Scientist: A lysine sits beside an arginine on a helix of our target, an archaeal protein containing a polymerase nucleotidyl transferase domain. The binder is a nanobody, and numbering is sequential along each chain.

The target is: MEIIERRKKERTRIIEEAREWVSTLGFRLTVILIGSYARGDFNLWSDVDILLVSDVFQGNPLNRLKMVNPPPGYEVIPVNTYEFLENMRKKNVLIQEASKHGIILRDDLNLAKHLKKTEEQ

The starting nanobody is: EVQLVESGGGLVQPGGSLTLSCAASGFTFGVHLDAWYRQAPGKKRELVAAILLKSLRYYMDSVKGRFTISRDNAKNSVYLQMNSLRAEDTAVYYCARESLIGSDDPSWGQGTLVTVSS

A model of the two together, with the target as the first chain:
């Protein structure tokens, strides 16, 4: 079905655009794509939802967003490592979504291992 | 610091619809998650739907396609549109707000009862 191929191409294009934008950021980051593009159930109106983790993020969220200047159509959650780990401890909806469906775009902080299910050893 | 008040619950027949509202009062600054949970008698509280920022939305599998969460930032309100209601949707519905910045526990409303019964 041509619709399925168009959706796969669109998802791939969005992921590659996100990686390209992330590559322009000049500090250490862990970057996780979440939301409908990560799940695959996006539509033409969907935002690109990004969890950004970096210790450069301190204080007011608006100041954090100015540091990254996300492209139009992006929804960015800018947390530091402490906040990320607190959300992990709480196992809140953000972390459940990131663990189940998140796509790791960059992992300078080596945090992706915390999101994976514990595999049997 | 933030107070959450749910409304819109009631008795409805199977196949019917309800809109739940959650009005937040008090100031919330930062990035936060708004969610609807439900709890049936004798059951665990379960996450029904969540919304983050402008448009990130989550739904439990059994309500996908029937329920829609939305948020109106100007009214500081969160909504749950529930369509095609089933008997198993009967529960007390709670709204919750959780800051993703910092370590605070979620704020909870008092709950609103939804009963789906003929």
């Amino acid at each position: 079905m041509e619709i399925i191929e168009r959706r796969k191409k669109e998802r791939t294009r969005i992921i590659e655009e996100a990686r390209e934008w992330v590559s322009t950021l000049g500090f250490r980051l862990t970057v996780i794509l979440i939301g409908s593009y990560a799940r695959g159930d996006f539509n033409l109106w969907s935002d690109v939802d990004i969890l950004l983790v970096s210790d450069v993020f301190q204080g007011n969220p608006l100041n954090r967003l100015k540091m990254v200047n996300p492209p139009p159509g992006y929804e960015v959650i800018p947390v530091n490592t402490y906040e990320f780990l607190e959300n992990m401890r709480k196992k809140n909806v953000l972390i459940q979504e990131a663990s189940k469906h998140g796509i790791i775009l960059r992992d300078d902080l080596n945090l992706a291992k915390h999101l994976k299910k514990t595999e049997e050893q | 610091e933030v107070q959450l008040v749910e409304s819109g619950g009631g008795l409805v027949q199977p196949g019917g619809s309800l809109t739940l509202s959650c009005a937040a009062s008090g100031f919330t600054f930062g990035v936060h998650l708004d969610a609807w949970y439900r709890q049936a008698p004798g059951k665990k509280r379960e996450l029904v739907a969540a919304i983050l920022l402008k448009s990130l939305r989550y739904y439990m599998d059994s309500v996908k396609g029937r329920f829609t969460i939305s948020r109106d930032n100007a009214k500081n309100s969160v909504y749950l549109q529930m369509n095609s209601l089933r008997a198993e949707d009967t529960a007390v519905y709670y709204c919750a707000r959780e800051s993703l910045i910092g370590s605070d526990d979620p704020s909870w409303g008092q709950g609103t009862l939804v009963t789906v019964s003929s």

Colleague: None of these binders has been made or tested, so every structure and binding effect is a prediction. Each mutant is built on the best design so far, the template, and compared with it.

Scientist: What does G to V at position 30, in the binder's CDR1, do?

Colleague: The starting nanobody has no reliable placement on the target, so contacts are unknown for all its residues, G30 included. Predicted binding stays about the same. The mutant's placement is also uncertain, and we keep glycine.

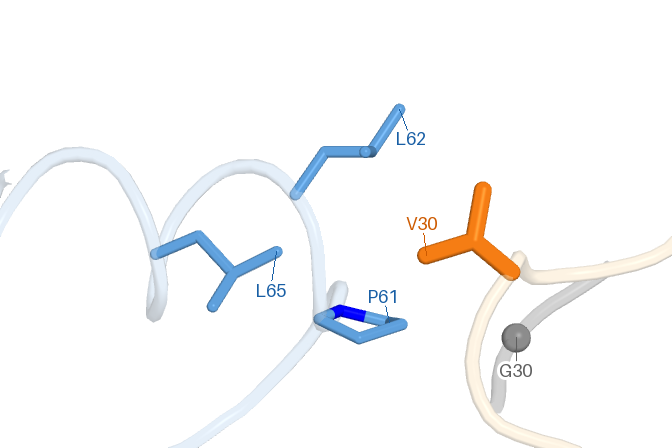
G to V at position 30, with the old residue gray, the new one orange and target P61, L62 and L65 blue. In every panel, a dashed line is a polar contact in that particular model; a bond that most other predictions lack is treated as absent in the text.

Scientist: And D to N at position 104, in CDR3?

Colleague: The calculation has no real preference. N104 grazes target K90, but removing the charge brings no evident gain, so D104 stays.

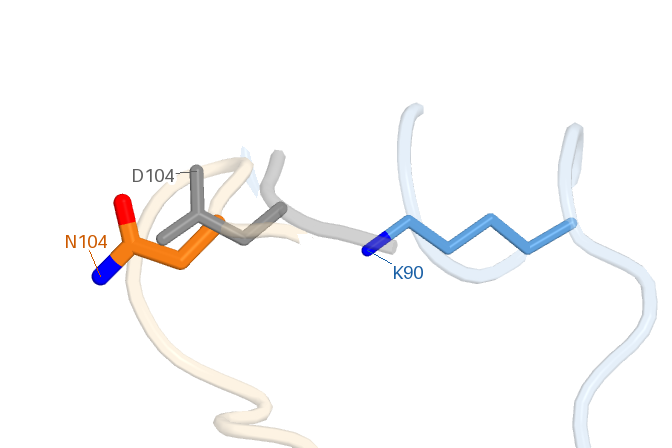
D to N at position 104, with target K90.

Scientist: What about E to M at position 98, in the same loop?

Colleague: That is predicted to diminish binding. The acidic group may matter, though this mutant gives no dependable geometry to show how.

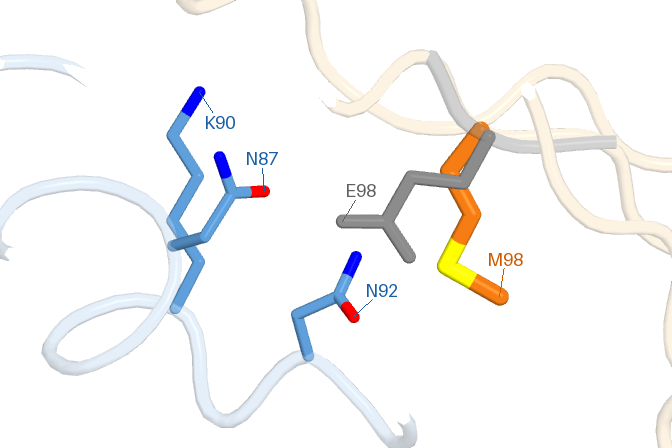
E to M at position 98, with target N87, K90 and N92.

Scientist: Suppose we pair L to V at position 33, in CDR1, with K to H at position 54, in CDR2.

Colleague: The modelled interaction gets weaker. The complex remains ill defined, and neither substitution can be blamed individually.

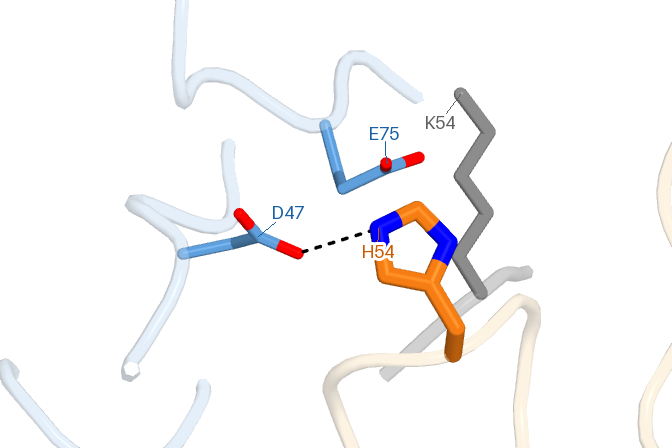
K to H at position 54, with target D47 and E75.

Scientist: How does D to L at position 105, in CDR3, fare?

Colleague: It is computed to be roughly neutral and is not kept. The leucine finds no lasting partner on the target.

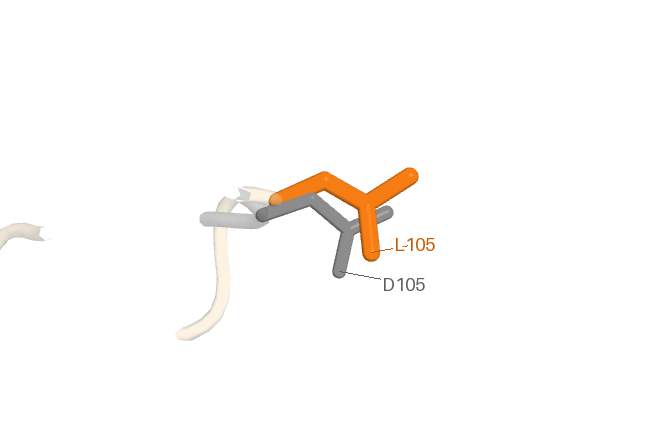
D to L at position 105, with the old binder laid onto the new pose and no target residue near enough to draw.

Scientist: And S to T at position 99, also in CDR3?

Colleague: It is disfavored by the calculation. Threonine branches close to the backbone and might constrain the loop, but there are no trustworthy contacts to support that.

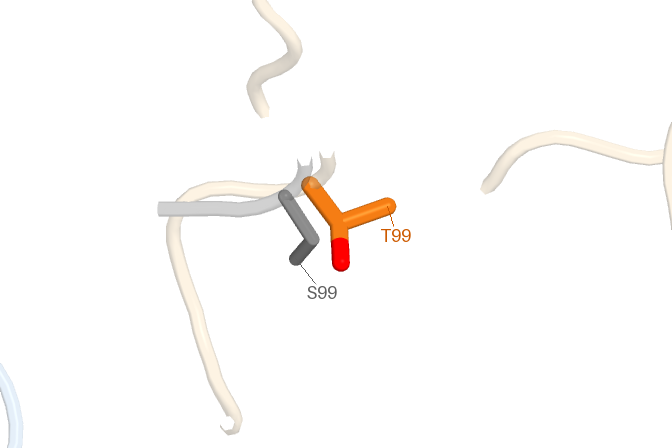
S to T at position 99, with no target residue close enough to show.

Scientist: What about S to Y at position 103, further along that loop?

Colleague: Little change is expected. Even with the aromatic ring, the nanobody has no settled placement. The starting sequence is still the template.

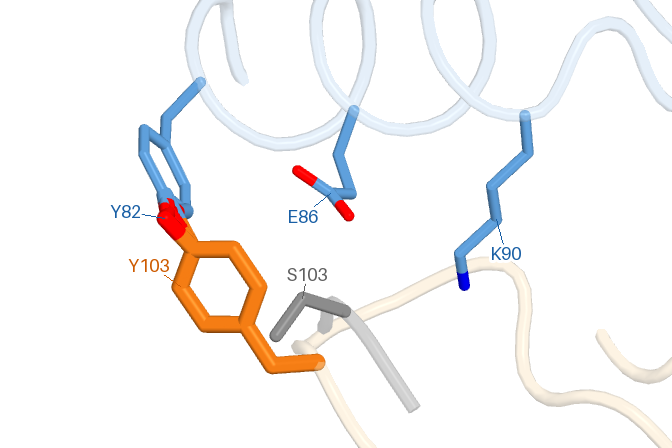
S to Y at position 103, with target Y82, E86 and K90.

Scientist: And S to N at position 99?

Colleague: That is predicted to boost binding, and this mutant becomes the template. The nanobody now has a defined placement, yet N99 itself makes no consistent target contact. Since threonine is disfavored here, asparagine may suit the loop's shape in a way that polarity alone does not, but that is an inference.

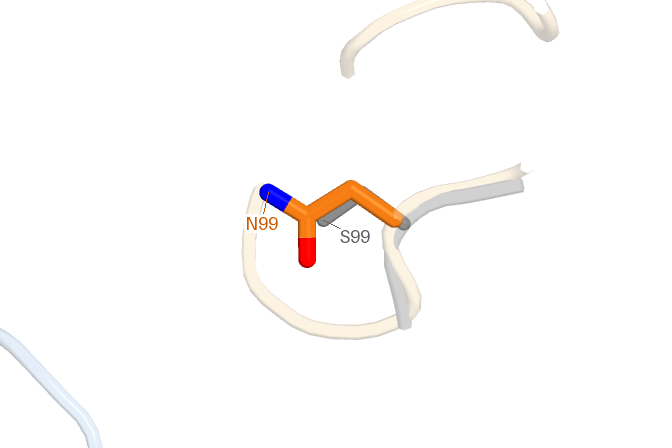
S to N at position 99, with no target residue close enough to show.

Scientist: On that template, what does S to Q at position 103 do?

Colleague: S103 just brushes target Y82 and K90. The modelled interaction is about as strong after the substitution. Glutamine lies against Y82 and hydrogen bonds to it, but ordering a longer side chain may offset the gain. Serine stays.

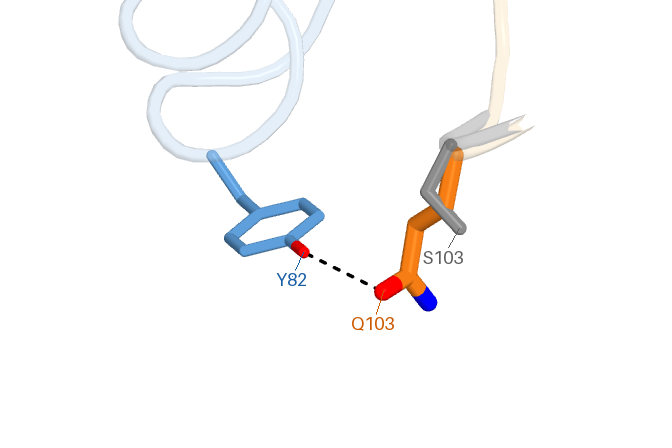
S to Q at position 103, with target Y82.

Scientist: Take L to K at position 56 together with L to I at position 100.

Colleague: In CDR2, L56 rests against target E97. In CDR3, L100 touches target L94 and has a backbone hydrogen bond with target N87. The pair is expected to hurt binding, and the placement becomes uncertain again. Either the added charge or the shifted branching could disturb packing, and this mutant cannot separate them.

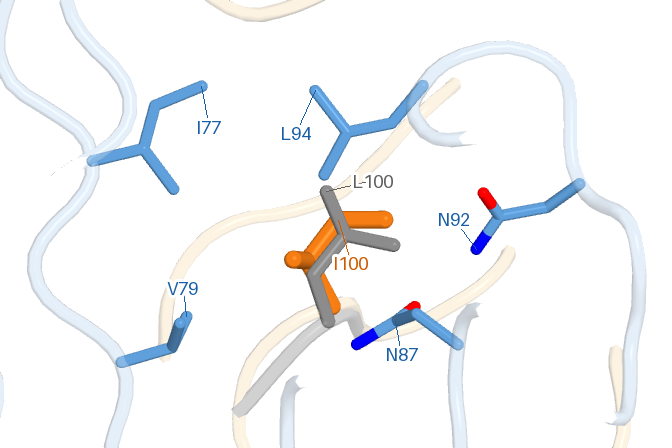
L to I at position 100, with target I77, V79, N87, N92 and L94.

Scientist: What happens with L to H at position 52, in CDR2?

Colleague: L52 sits against I77 on a target strand. Histidine is computed to be unfavorable, and no reliable arrangement remains. A polar ring is probably a poor partner for that hydrocarbon side chain.

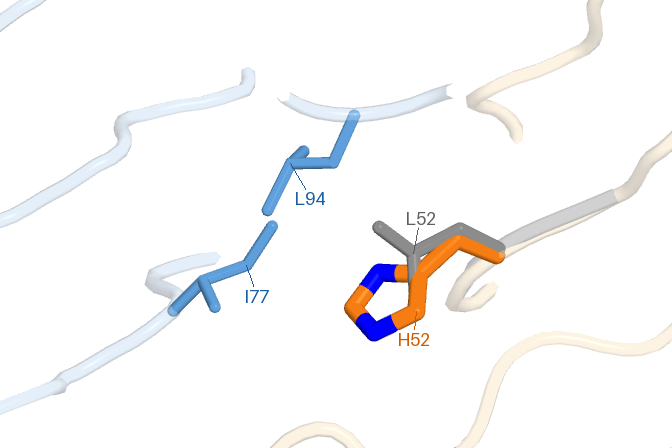
L to H at position 52, with target I77 and L94.

Scientist: And D to E at position 104?

Colleague: D104 has a backbone hydrogen bond with target K90. Predicted binding hardly moves, so aspartate stays. Glutamate keeps that bond, and with asparagine also neutral earlier, the exact side chain seems to matter little.

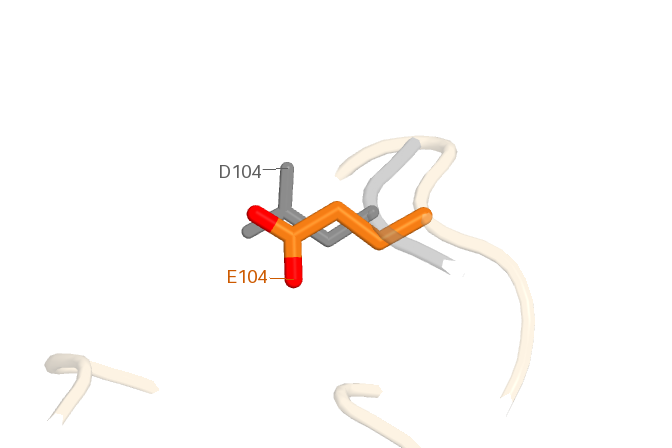
D to E at position 104, with no target residue near enough to draw.

Scientist: How about I to R at position 101, in CDR3?

Colleague: I101 nestles against target P61 and E83. With arginine, the modelled interaction gets weaker and the placement is no longer dependable. Although E83 offers an opposite charge, this spot likely prefers compact nonpolar packing, and the nearby target R64 could repel another arginine.

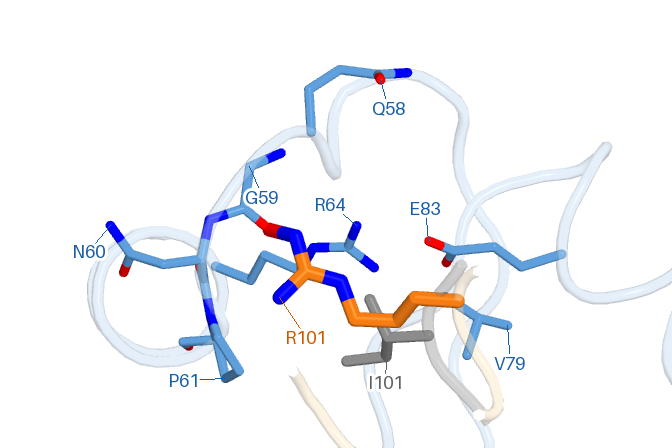
I to R at position 101, with target residues including P61, R64, V79 and E83.

Scientist: What of V to I at position 31 combined with E to D at position 98?

Colleague: In CDR1, V31 touches target P61, while binder E98 forms a salt bridge with target K90 and a hydrogen bond with target N92. The pair is strongly favored by the calculation, and both substitutions enter the template.

I31 keeps P61 and also reaches target I77 and P78. D98 retains both polar links and now packs against K90 too. CDR2 adjusts as well: K54 trades packing on target E75 for a backbone hydrogen bond to it, S55 gains a hydrogen bond to E75, and L56 meets target D49.

A larger hydrophobe and a shorter acid may seat the whole nanobody more snugly, though neither can take the credit alone. A role for the acid also fits the earlier result with methionine.

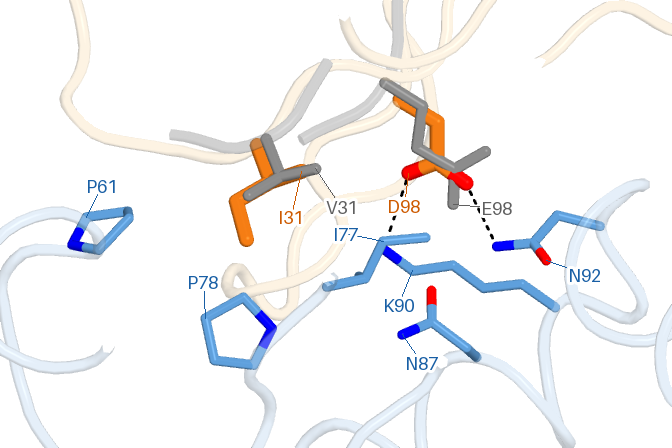
V to I at position 31 and E to D at position 98, with target P61, I77, P78, N87, K90 and N92.

Scientist: And N to D at position 99?

Colleague: In this template, N99 has a backbone hydrogen bond with target K90. The substitution is computed to make little difference. D99 only skims K90, so its charge apparently adds nothing useful, and we keep asparagine. The two have similar shapes, which fits a role in loop conformation.

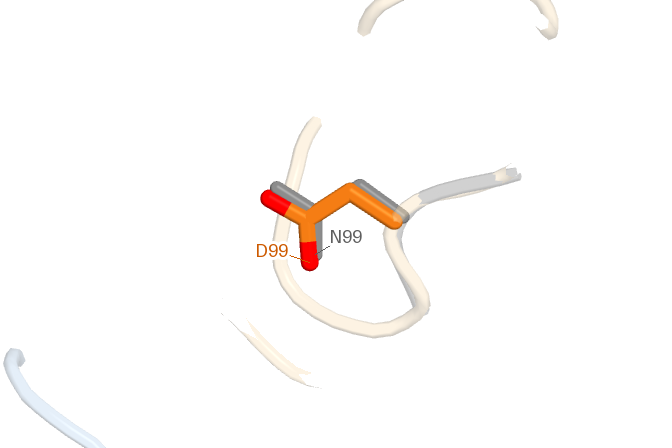
N to D at position 99, with no target residue close enough to show.

Scientist: What does G to S at position 102, in CDR3, do?

Colleague: G102 also has a backbone hydrogen bond with target K90. Serine is expected to help binding and joins the template. It makes the same bond, so the contacts do not explain the gain. Being less flexible than glycine, it may steady the loop.

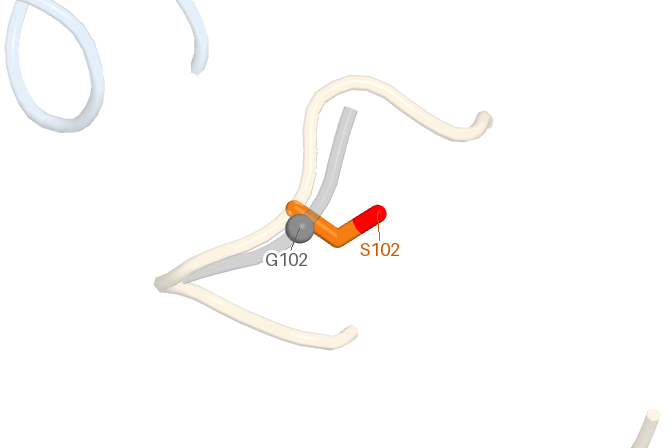
G to S at position 102, with no target residue near enough to draw.

Scientist: Which design comes out best overall?

Colleague: The one carrying V to I at position 31, E to D at position 98, S to N at position 99 and G to S at position 102. It is predicted to bind far better than the start, with a confidently modelled interface.

Its sequence is: EVQLVESGGGLVQPGGSLTLSCAASGFTFGIHLDAWYRQAPGKKRELVAAILLKSLRYYMDSVKGRFTISRDNAKNSVYLQMNSLRAEDTAVYYCARDNLISSDDPSWGQGTLVTVSS

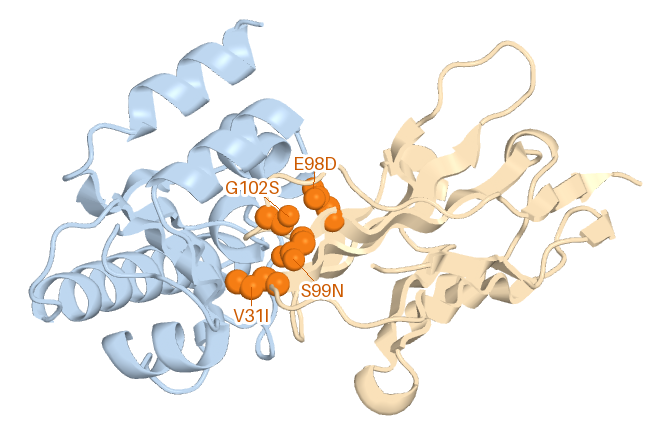
The whole final complex, with the target pale blue, the binder pale orange and the side chains that differ from the start as orange spheres.

Scientist: So what does this target want from a binder?

Colleague: The predictions favor a CDR3 built around target K90, with an acid at binder position 98 for the salt bridge and backbone hydrogen bonds at 99, 102 and 104. They favor asparagine or aspartate at 99 and serine at 102, possibly for loop shape.

They also favor aliphatic side chains around that polar center. Binder I31 covers target P61 and P78, L52 meets target I77, L100 meets target N87 and L94, and I101 meets target P61 and E83. In CDR2, K54 and S55 add hydrogen bonds to target E75, while binder L33, Y58 and framework L47 gather around target V93.

The calculation argues against histidine at 52, methionine at 98, threonine at 99 and arginine at 101. Valine at 33 with histidine at 54, and lysine at 56 with isoleucine at 100, are disfavored as pairs. The substitutions tried at 30, 103, 104 and 105 leave predicted binding about level, even when they add a contact.